Designing a minibinder against a DUF4160 protein

The target is a DUF4160 domain-containing protein from Alphaproteobacteria, possibly one domain of it.

Target sequence: MPTVLTIRNIRVAIYTNDHPPPHVHALKGNQAEARFKLNCPEGPVELWDHEGFRLSELNEISAAITDHLGDICRKWREIHG

The starting 87-residue minibinder: GGIKLLSIEKEGDSVKVTFRKSENVIFRMNAYKFMQLIADEAGEEEDVARFTSDPEKAIKILKEMGLSEEEARELVKVAKKIVERYL

Predicted complex (target, then binder):
């Protein structure tokens, strides 16, 4: 489960046993999880499912994914392509 | 402003809200989860029923997030119908 970003105690990862379309999981321990579609290569980044996150956290996570979208899309292709 | 409502769509027994959070970020969630997030940001417990029973408070917060009054009223109306079906 490769980590592509860390935001304090929030980890953003690509699951190796997952499927298209390209997406990532954001995790805060076992307290919160969210899934974001990447819409590679250019976005938009789309929040698709979430549980346990505050809106401010979802905003922060989505902004970080957007800022690193090229690298994350490249990593997705390396793992699943 | 901030948030731009893109759609409110009925999908079977649920309602999905889609909004643009920023130029390159879209959020999608059911109306119940959306109202939970709004209540949480307002410092309320996760009690959507209480939040939807005070529609003027909900409308105010939604407008502060960038929705027009018309958009906020429509969303609160939809969320209230969902809550009433599950209570």
């Amino acid at each position: 489960m490769p980590t592509v970003l860390t935001i304090r105690n929030i980890r953003v990862a690509i699951y190796t046993n997952d499927h298209p379309p390209p997406h990532v999981h954001a995790l805060k321990g076992n307290q919160a999880e969210a899934r974001f579609k990447l819409n590679c290569p250019e976005g938009p980044v789309e929040l698709w499912d979430h549980e346990g996150f505050r809106l401010s956290e979802l905003n922060e996570i989505s902004a970080a994914i957007t800022d690193h979208l090229g690298d994350i899309c490249r990593k997705w292709r390396e793992i699943h392509g | 402003g901030g948030i731009k409502l893109l759609s409110i769509e009925k999908e079977g027994d649920s309602v999905k809200v889609t909004f643009r959070k920023s130029e390159n970020v879209i959020f999608r969630m059911n109306a119940y989860k959306f109202m939970q997030l709004i209540a949480d940001e307002a410092g309320e417990e996760e009690d959507v029923a209480r939040f939807t029973s005070d529609p003027e408070k909900a409308i105010k917060i939604l407008k502060e997030m960038g929705l027009s009054e018309e958009e906020a009223r429509e969303l609160v109306k939809v969320a209230k119908k969902i809550v009433e079906r599950y209570l």

The target's site runs from a loop at Glu42 to Pro44, through a strand containing Val45, Glu46 and Leu47, past His50, Glu51 and Arg54, to a helix bearing Leu55, Leu58, Asn59 and Ser62. Every structure and binding effect here is computed, not measured. Each variant makes replacements in the incumbent, the best binder so far, which stays unless beaten.

1. Problem: Binder Asn24 touches target Glu42, Pro44 and Val45, Phe27 rests against target Leu47, Leu55, Leu58 and Ser62, and Arg28 forms a salt bridge with target Glu46. Do p.Asn24Met, p.Phe27Ala and p.Arg28Tyr strengthen binding? Solution: No, predicted binding gets far weaker, and no reliable pose emerges. Losing the large hydrophobic ring is a plausible cause, but the replacements cannot be separated.

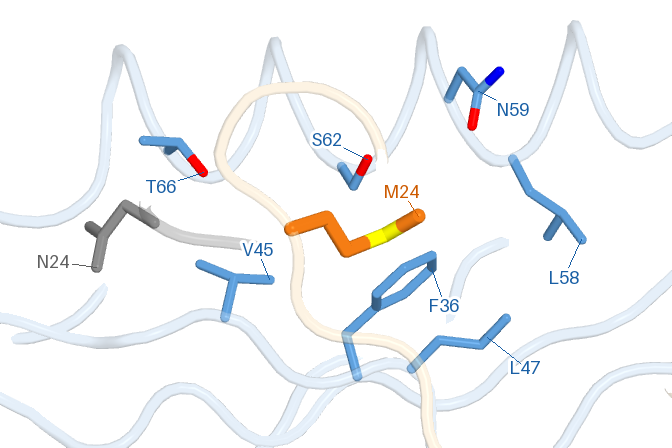
Replacement p.Asn24Met, overlaid on the incumbent's pose near target Val45 and Ser62, with the old side chain gray, the new orange and target residues blue. Here and below, any dashes link polar atoms that lie close in one sampled model; the text follows the consensus of the predictions, so the two can differ.

2. Problem: Binder Arg28 and Asp40 form salt bridges with target Glu46 and Arg54, respectively. Do p.Arg28Tyr and p.Asp40His help, hurt or make no difference? Solution: They hurt predicted binding badly, leaving the binder's placement uncertain. Removing two charge pairs at once may be too costly, or a new ring may fit poorly.

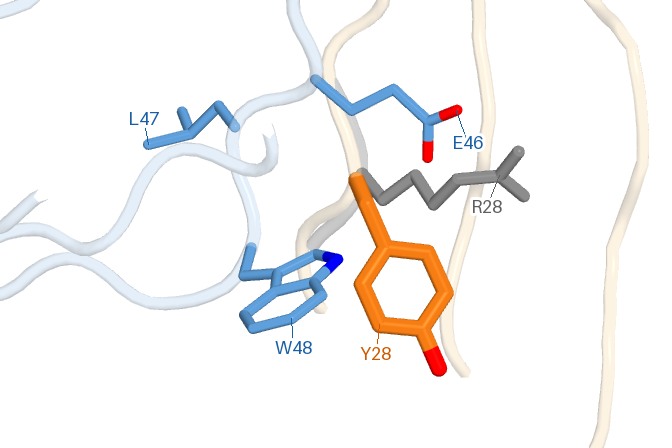
Replacement p.Arg28Tyr beside target Glu46, Leu47 and Trp48.

3. Problem: Binder Phe27, on the third strand, sits among target Leu47, Leu55 and Leu58. Does p.Phe27His weaken binding? Solution: Yes, predicted binding falls sharply, with no dependable pose. Histidine is aromatic too, but smaller and more polar, which probably suits this leucine-lined patch poorly.

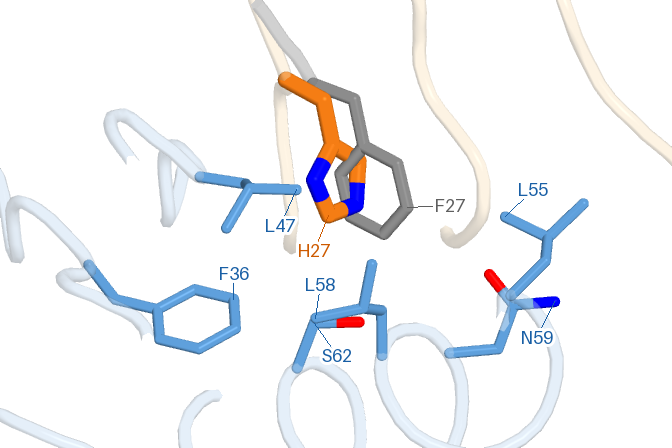
Replacement p.Phe27His, overlaid on the incumbent's pose among target Leu47, Leu55 and Leu58.

4. Problem: Binder Leu37, on the first helix, touches target His50 and Leu55. Is binding up, down or flat after p.Leu37Ile? Solution: Flat, by prediction. Isoleucine keeps Leu55 but loses His50, suggesting that the hydrophobic contact with Leu55 is enough here.

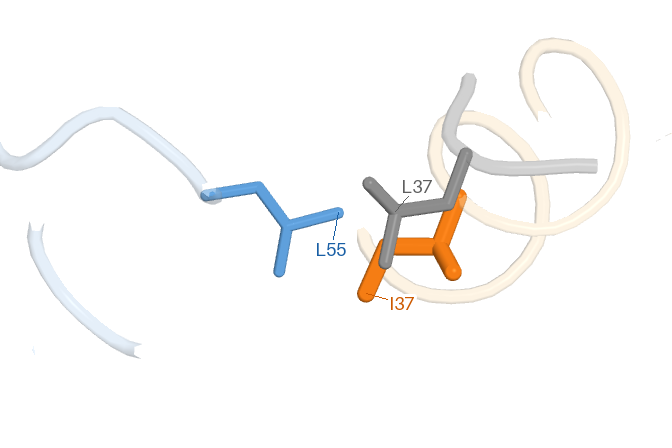
Replacement p.Leu37Ile beside target Leu55, with the old binder overlaid on the new pose.

5. Problem: Binder Lys21 grazes target Asn59, and Glu41 grazes target Leu55. Do p.Lys21Arg and p.Glu41Arg strengthen binding? Solution: No, predicted binding stays about the same. Arg21 hydrogen-bonds to Asn59, while Arg41 has no lasting target contact. The new bond may gain little over bonding to water.

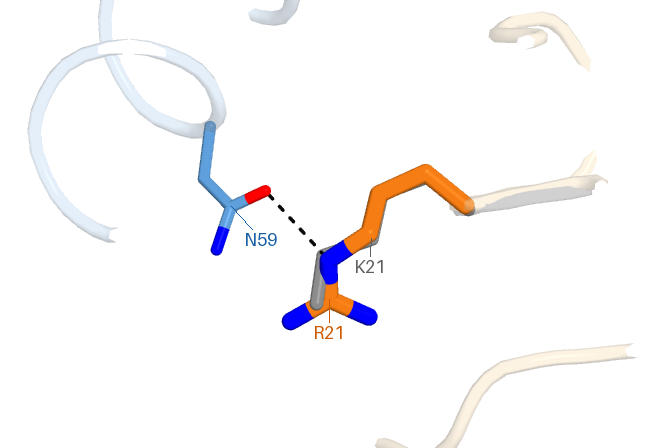
Replacement p.Lys21Arg beside target Asn59.

6. Problem: Binder Met29 and Lys33 both lie against target His50, and Lys33 forms a salt bridge with target Glu51. Are p.Met29Asn and p.Lys33Tyr helpful, harmful or neutral? Solution: Very harmful to predicted binding, and the pose becomes unreliable. Giving up both a hydrophobic side chain and a positive charge here may be responsible.

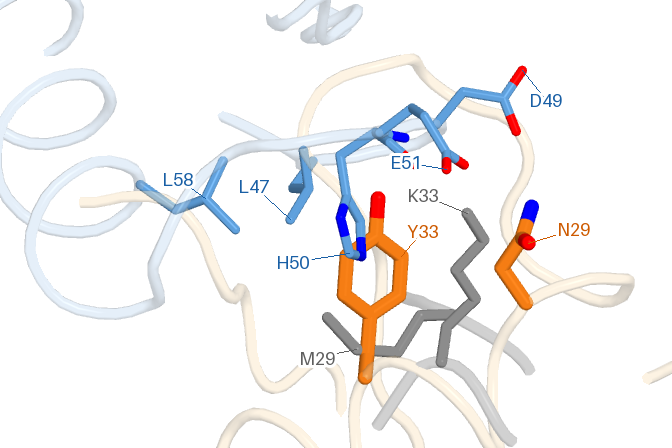
Replacements p.Lys33Tyr and p.Met29Asn, overlaid on the incumbent's pose near target His50 and Glu51.

7. Problem: Binder Lys21 brushes target Asn59, Val25 touches target Ser62, and Phe27 occupies the target's leucine patch. Do p.Lys21Glu, p.Val25Ile and p.Phe27Leu weaken binding? Solution: Yes, greatly, in a prediction that finds no convincing pose. Leucine may underfill the patch, though the charge reversal or the larger Ile25 could also contribute.

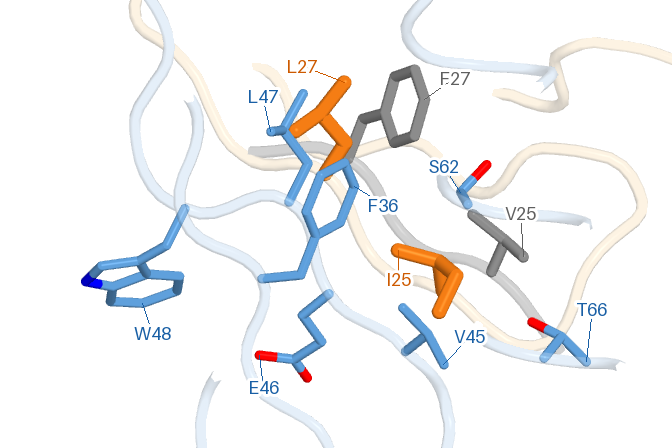
Replacements p.Phe27Leu and p.Val25Ile, overlaid on the incumbent's pose near target Leu47 and Ser62.

8. Problem: Binder Ile26 touches target Pro44 and Glu46, and its backbone hydrogen-bonds with target Val45 and Leu47; Phe27 meets the target's leucines. Is binding up, down or flat after p.Ile26Arg and p.Phe27His? Solution: Predicted binding is far down, with no trustworthy pose. His27 does this alone, so all that can be said of Arg26 is that it offers no rescue.

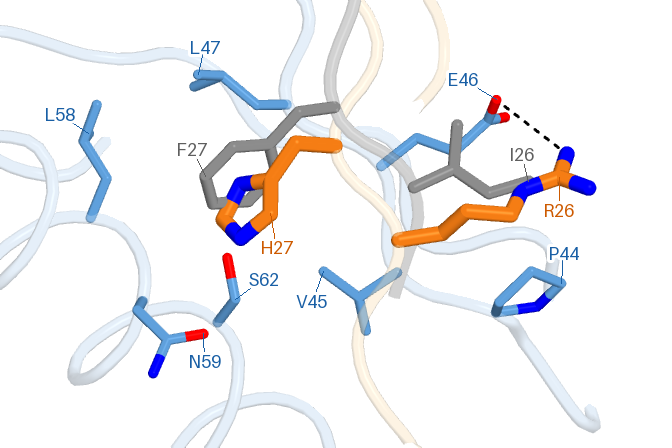
Replacements p.Ile26Arg and p.Phe27His near target Pro44, Glu46 and Leu47.

9. Problem: Binder Phe27 contacts the target's leucines, and Arg28 pairs with target Glu46. Do p.Phe27Leu and p.Arg28Asn strengthen binding? Solution: No, predicted binding gets much weaker and the pose is uncertain. Leu27 is again suspect, but asparagine also tends to favor strands less than arginine does.

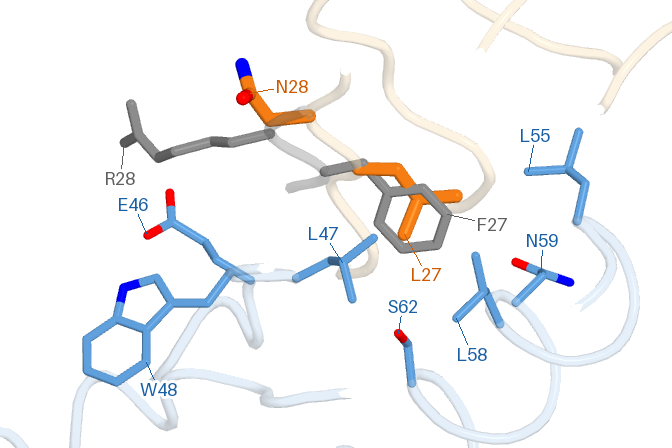
Replacements p.Phe27Leu and p.Arg28Asn near target Glu46, Leu47 and Leu55.

10. Problem: Binder Lys21, on the second strand, only skims target Asn59. Does p.Lys21Met help, hurt or change nothing? Solution: It helps predicted binding and joins the incumbent. Met21 lightly touches target Leu55 and Asn59. Binder Phe27 now reaches Asn59, Leu37 reaches target Arg54, and Asp40 gains a backbone hydrogen bond with Arg54. An uncharged side chain may let the binder settle closer to the target helix.

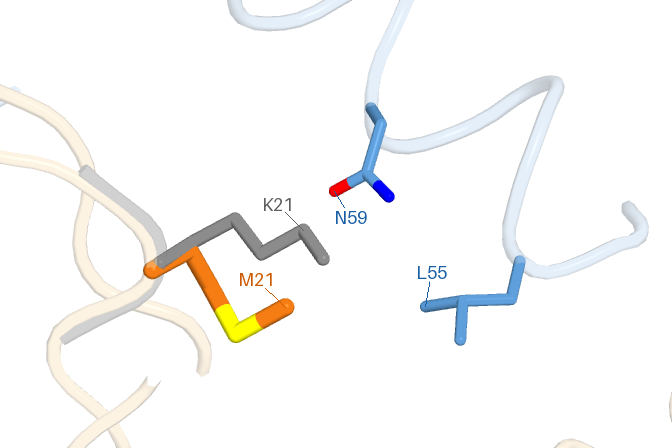
Replacement p.Lys21Met beside target Leu55 and Asn59.

11. Problem: Binder Asn24 shares a backbone hydrogen bond with target Val45, and Glu41 leans on target Leu55. Do p.Asn24Asp and p.Glu41Ala weaken binding? Solution: Yes, predicted binding drops steeply, with no settled pose. A negative charge near target Glu42 may be unwelcome, though Ala41 could share the blame.

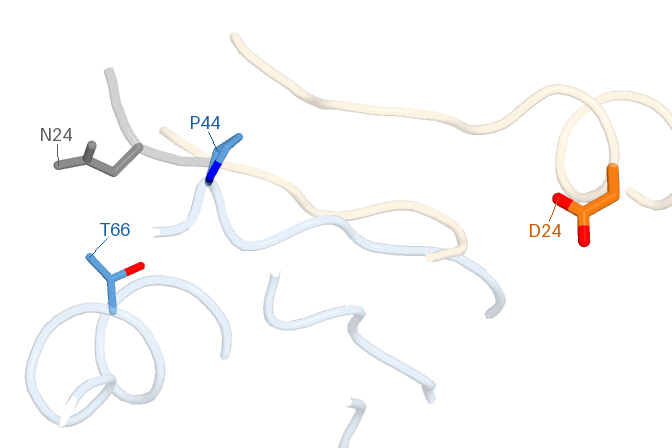
Replacement p.Asn24Asp, overlaid on the incumbent's pose near target Pro44 and Thr66.

12. Problem: Binder Ala31 and Ile59, in helices, and Leu67, in a loop, have no stable target contact. Is binding up, down or flat after p.Ala31Gly, p.Ile59Val and p.Leu67Phe? Solution: Up, by prediction, and all three carry forward. None gains a stable contact, and binder Phe27 loses target Asn59, so the contacts do not explain the gain.

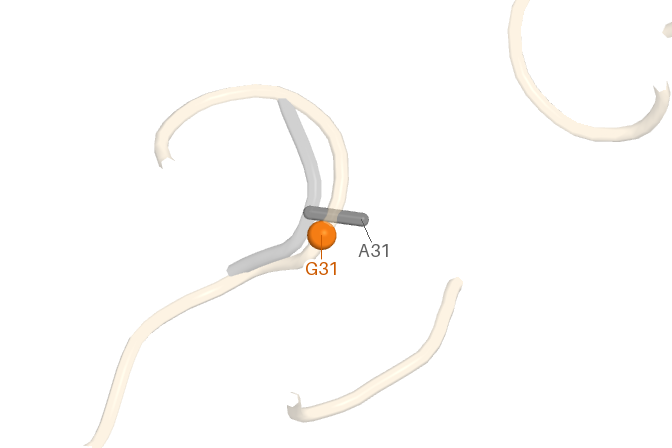
Replacement p.Ala31Gly, with no target residue near enough to draw.

13. Problem: Binder Ile26 lies against target Pro44 and Glu46 where the two strands pair. Does p.Ile26Met strengthen binding? Solution: No, predicted binding gets weaker, although methionine keeps the same contacts and backbone bonds. Isoleucine branches next to the backbone and may hold the strand more firmly than flexible methionine.

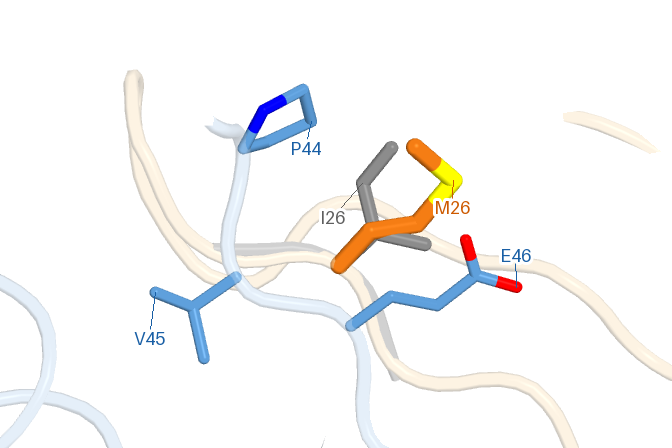
Replacement p.Ile26Met beside target Pro44, Val45 and Glu46.

14. Problem: Binder Ile26 touches target Pro44 and Glu46, Glu41 touches target Leu55, and Glu45 has no regular target partner. Are p.Ile26Met, p.Glu41Asp and p.Glu45Lys helpful, harmful or neutral? Solution: Harmful to predicted binding. Met26 and Asp41 retain the contacts and Lys45 adds none, while binder Leu37 loses target His50. Met26 alone could account for the decline.

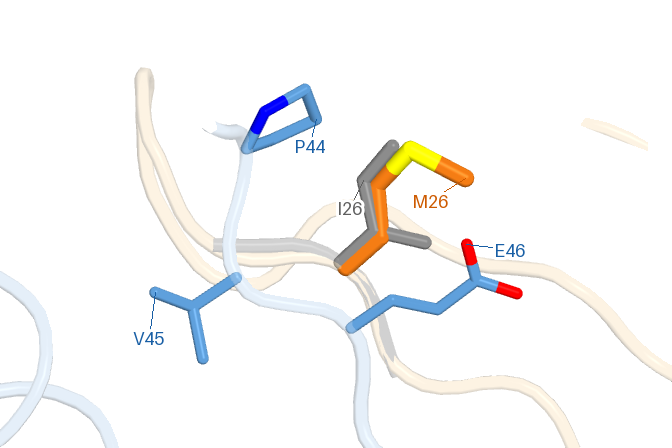
Replacement p.Ile26Met with target Pro44, Val45 and Glu46.

15. Problem: Binder Val25 rests on target Ser62, and Glu41 on target Leu55. Do p.Val25Trp and p.Glu41Val weaken binding? Solution: Yes, predicted binding is far weaker, and no credible pose remains. Tryptophan may be too bulky beside the target helix, though its effect is not isolated.

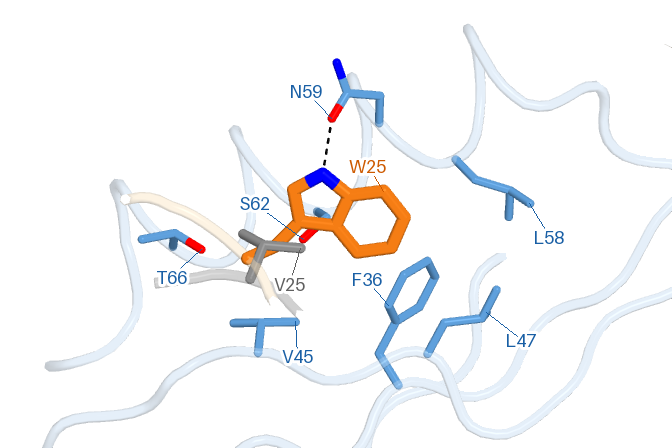
Replacement p.Val25Trp, overlaid on the incumbent's pose near target Val45, Ser62 and Thr66.

16. Problem: Binder loop residues Ala42 and Gly43 make no persistent target contact. Is binding up, down or flat after p.Ala42Pro and p.Gly43Leu? Solution: Predicted binding is up, and both enter the incumbent. Neither holds onto the target, but binder Phe27 gains target Ser62, binder Phe67 takes over from Met65 against target Leu55, and binder Asp40 trades its backbone bond with target Arg54 for a salt bridge. A stiffer loop may reposition these residues.

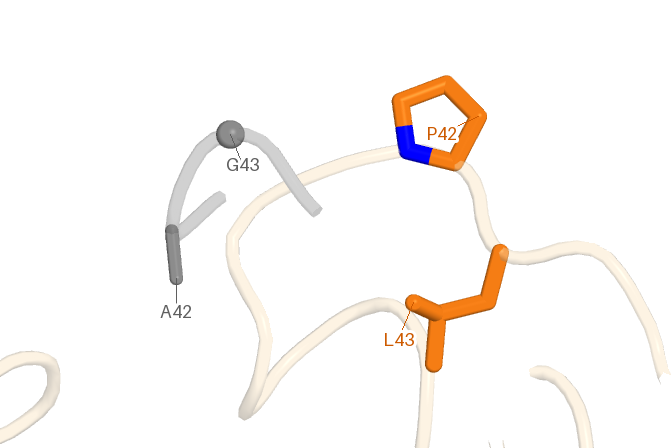
Replacements p.Ala42Pro and p.Gly43Leu, with the old binder overlaid on the new pose and no target residue near enough to draw.

17. Problem: Binder Arg28 lies against target Glu46 in a salt bridge, and Met65 brushes target Arg54, Leu55 and Ser56. Do p.Arg28Val and p.Met65His strengthen binding? Solution: No, predicted binding gets weaker. Val28 still touches Glu46 and bonds to the target backbone, but has no charge. His65 loses Leu55, and binder Leu37 loses target Leu58. Thinner hydrophobic contact may matter, but neither replacement is isolated.

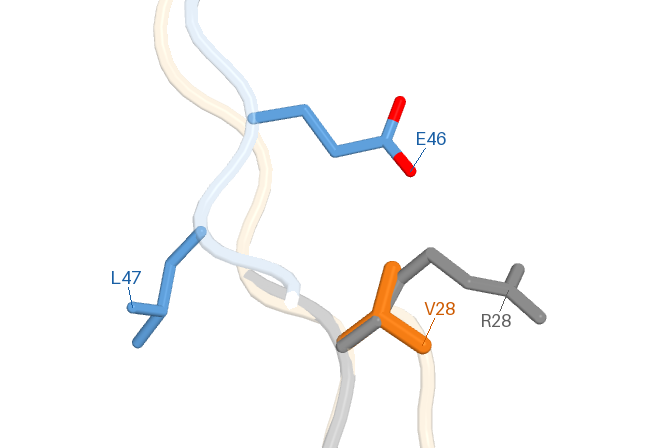
Replacement p.Arg28Val beside target Glu46 and Leu47.

18. Problem: Binder Asn24 hydrogen-bonds to the backbone of target Glu42 and Val45, and Phe27 sits in the target's leucine patch. Do p.Asn24Ile and p.Phe27Tyr help, hurt or make no difference? Solution: They hurt predicted binding severely, leaving the pose in doubt. Isoleucine has no side-chain hydrogen-bond donor, and tyrosine brings a hydroxyl to a greasy surface; either could be the cause.

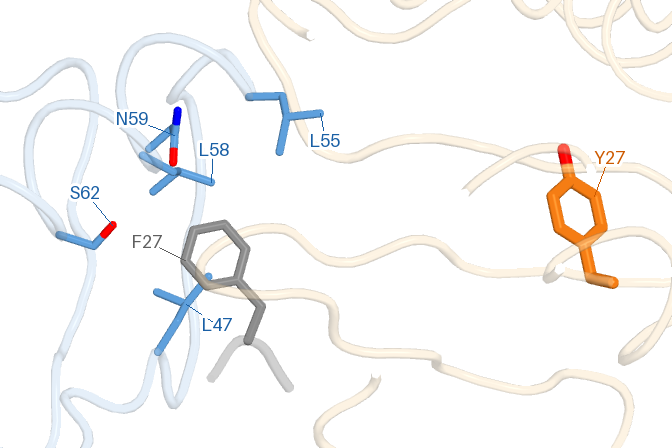
Replacement p.Phe27Tyr, overlaid on the incumbent's pose among target Leu47, Leu55 and Leu58.

19. Problem: Binder Arg28 forms a salt bridge with target Glu46 and a backbone bond with target Leu47, while Tyr86, on the fourth helix, has no steady target partner. Do p.Arg28Ile and p.Tyr86Ile weaken binding? Solution: No, they strengthen predicted binding, and both are kept. Ile28 retains only the backbone bond, Ile86 adds no contact, and binder Met29 loses target His50. The salt bridge is apparently dispensable. Isoleucine may steady the strand, but Val28 favors strands too and its variant fared worse, so the credit remains uncertain.

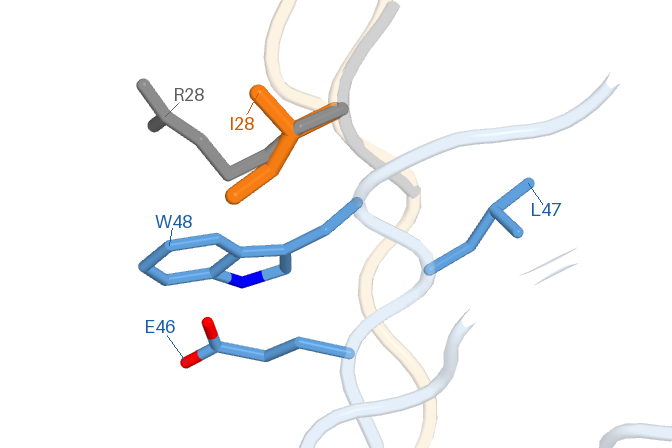
Replacement p.Arg28Ile beside target Glu46, Leu47 and Trp48.

This last variant is the overall best, with a confidently modelled interface and far better predicted binding than the start. It carries p.Lys21Met, p.Arg28Ile, p.Ala31Gly, p.Ala42Pro, p.Gly43Leu, p.Ile59Val, p.Leu67Phe and p.Tyr86Ile.

Final sequence: GGIKLLSIEKEGDSVKVTFRMSENVIFIMNGYKFMQLIADEPLEEEDVARFTSDPEKAVKILKEMGFSEEEARELVKVAKKIVERIL

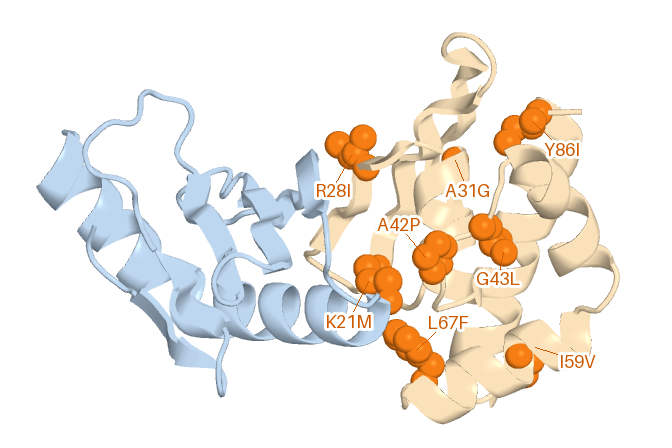
The final complex, with the target pale blue, the binder pale orange and side chains that differ from the start as orange spheres.

The predictions favor a binder whose residues 24, 26 and 28 pair their backbone with target Val45 and Leu47. Along that stretch they favor Asn24 bonding to target Glu42, a small Val25 against target Ser62, a branched Ile26 over target Pro44, and above all Phe27 among the target's leucines. Position 28 need not be charged.

Around this core, the favored binder sets uncharged Met21 against target Asn59, Phe67 and either leucine or isoleucine at 37 against target Leu55, and Lys33 and Asp40 opposite target Glu51 and Arg54. The clearest things to avoid are histidine at 27 and methionine at 26. Every other variant altering binder positions 24, 25, 27, 29, 33 or 40 also has far weaker predicted binding, though always with several replacements made together.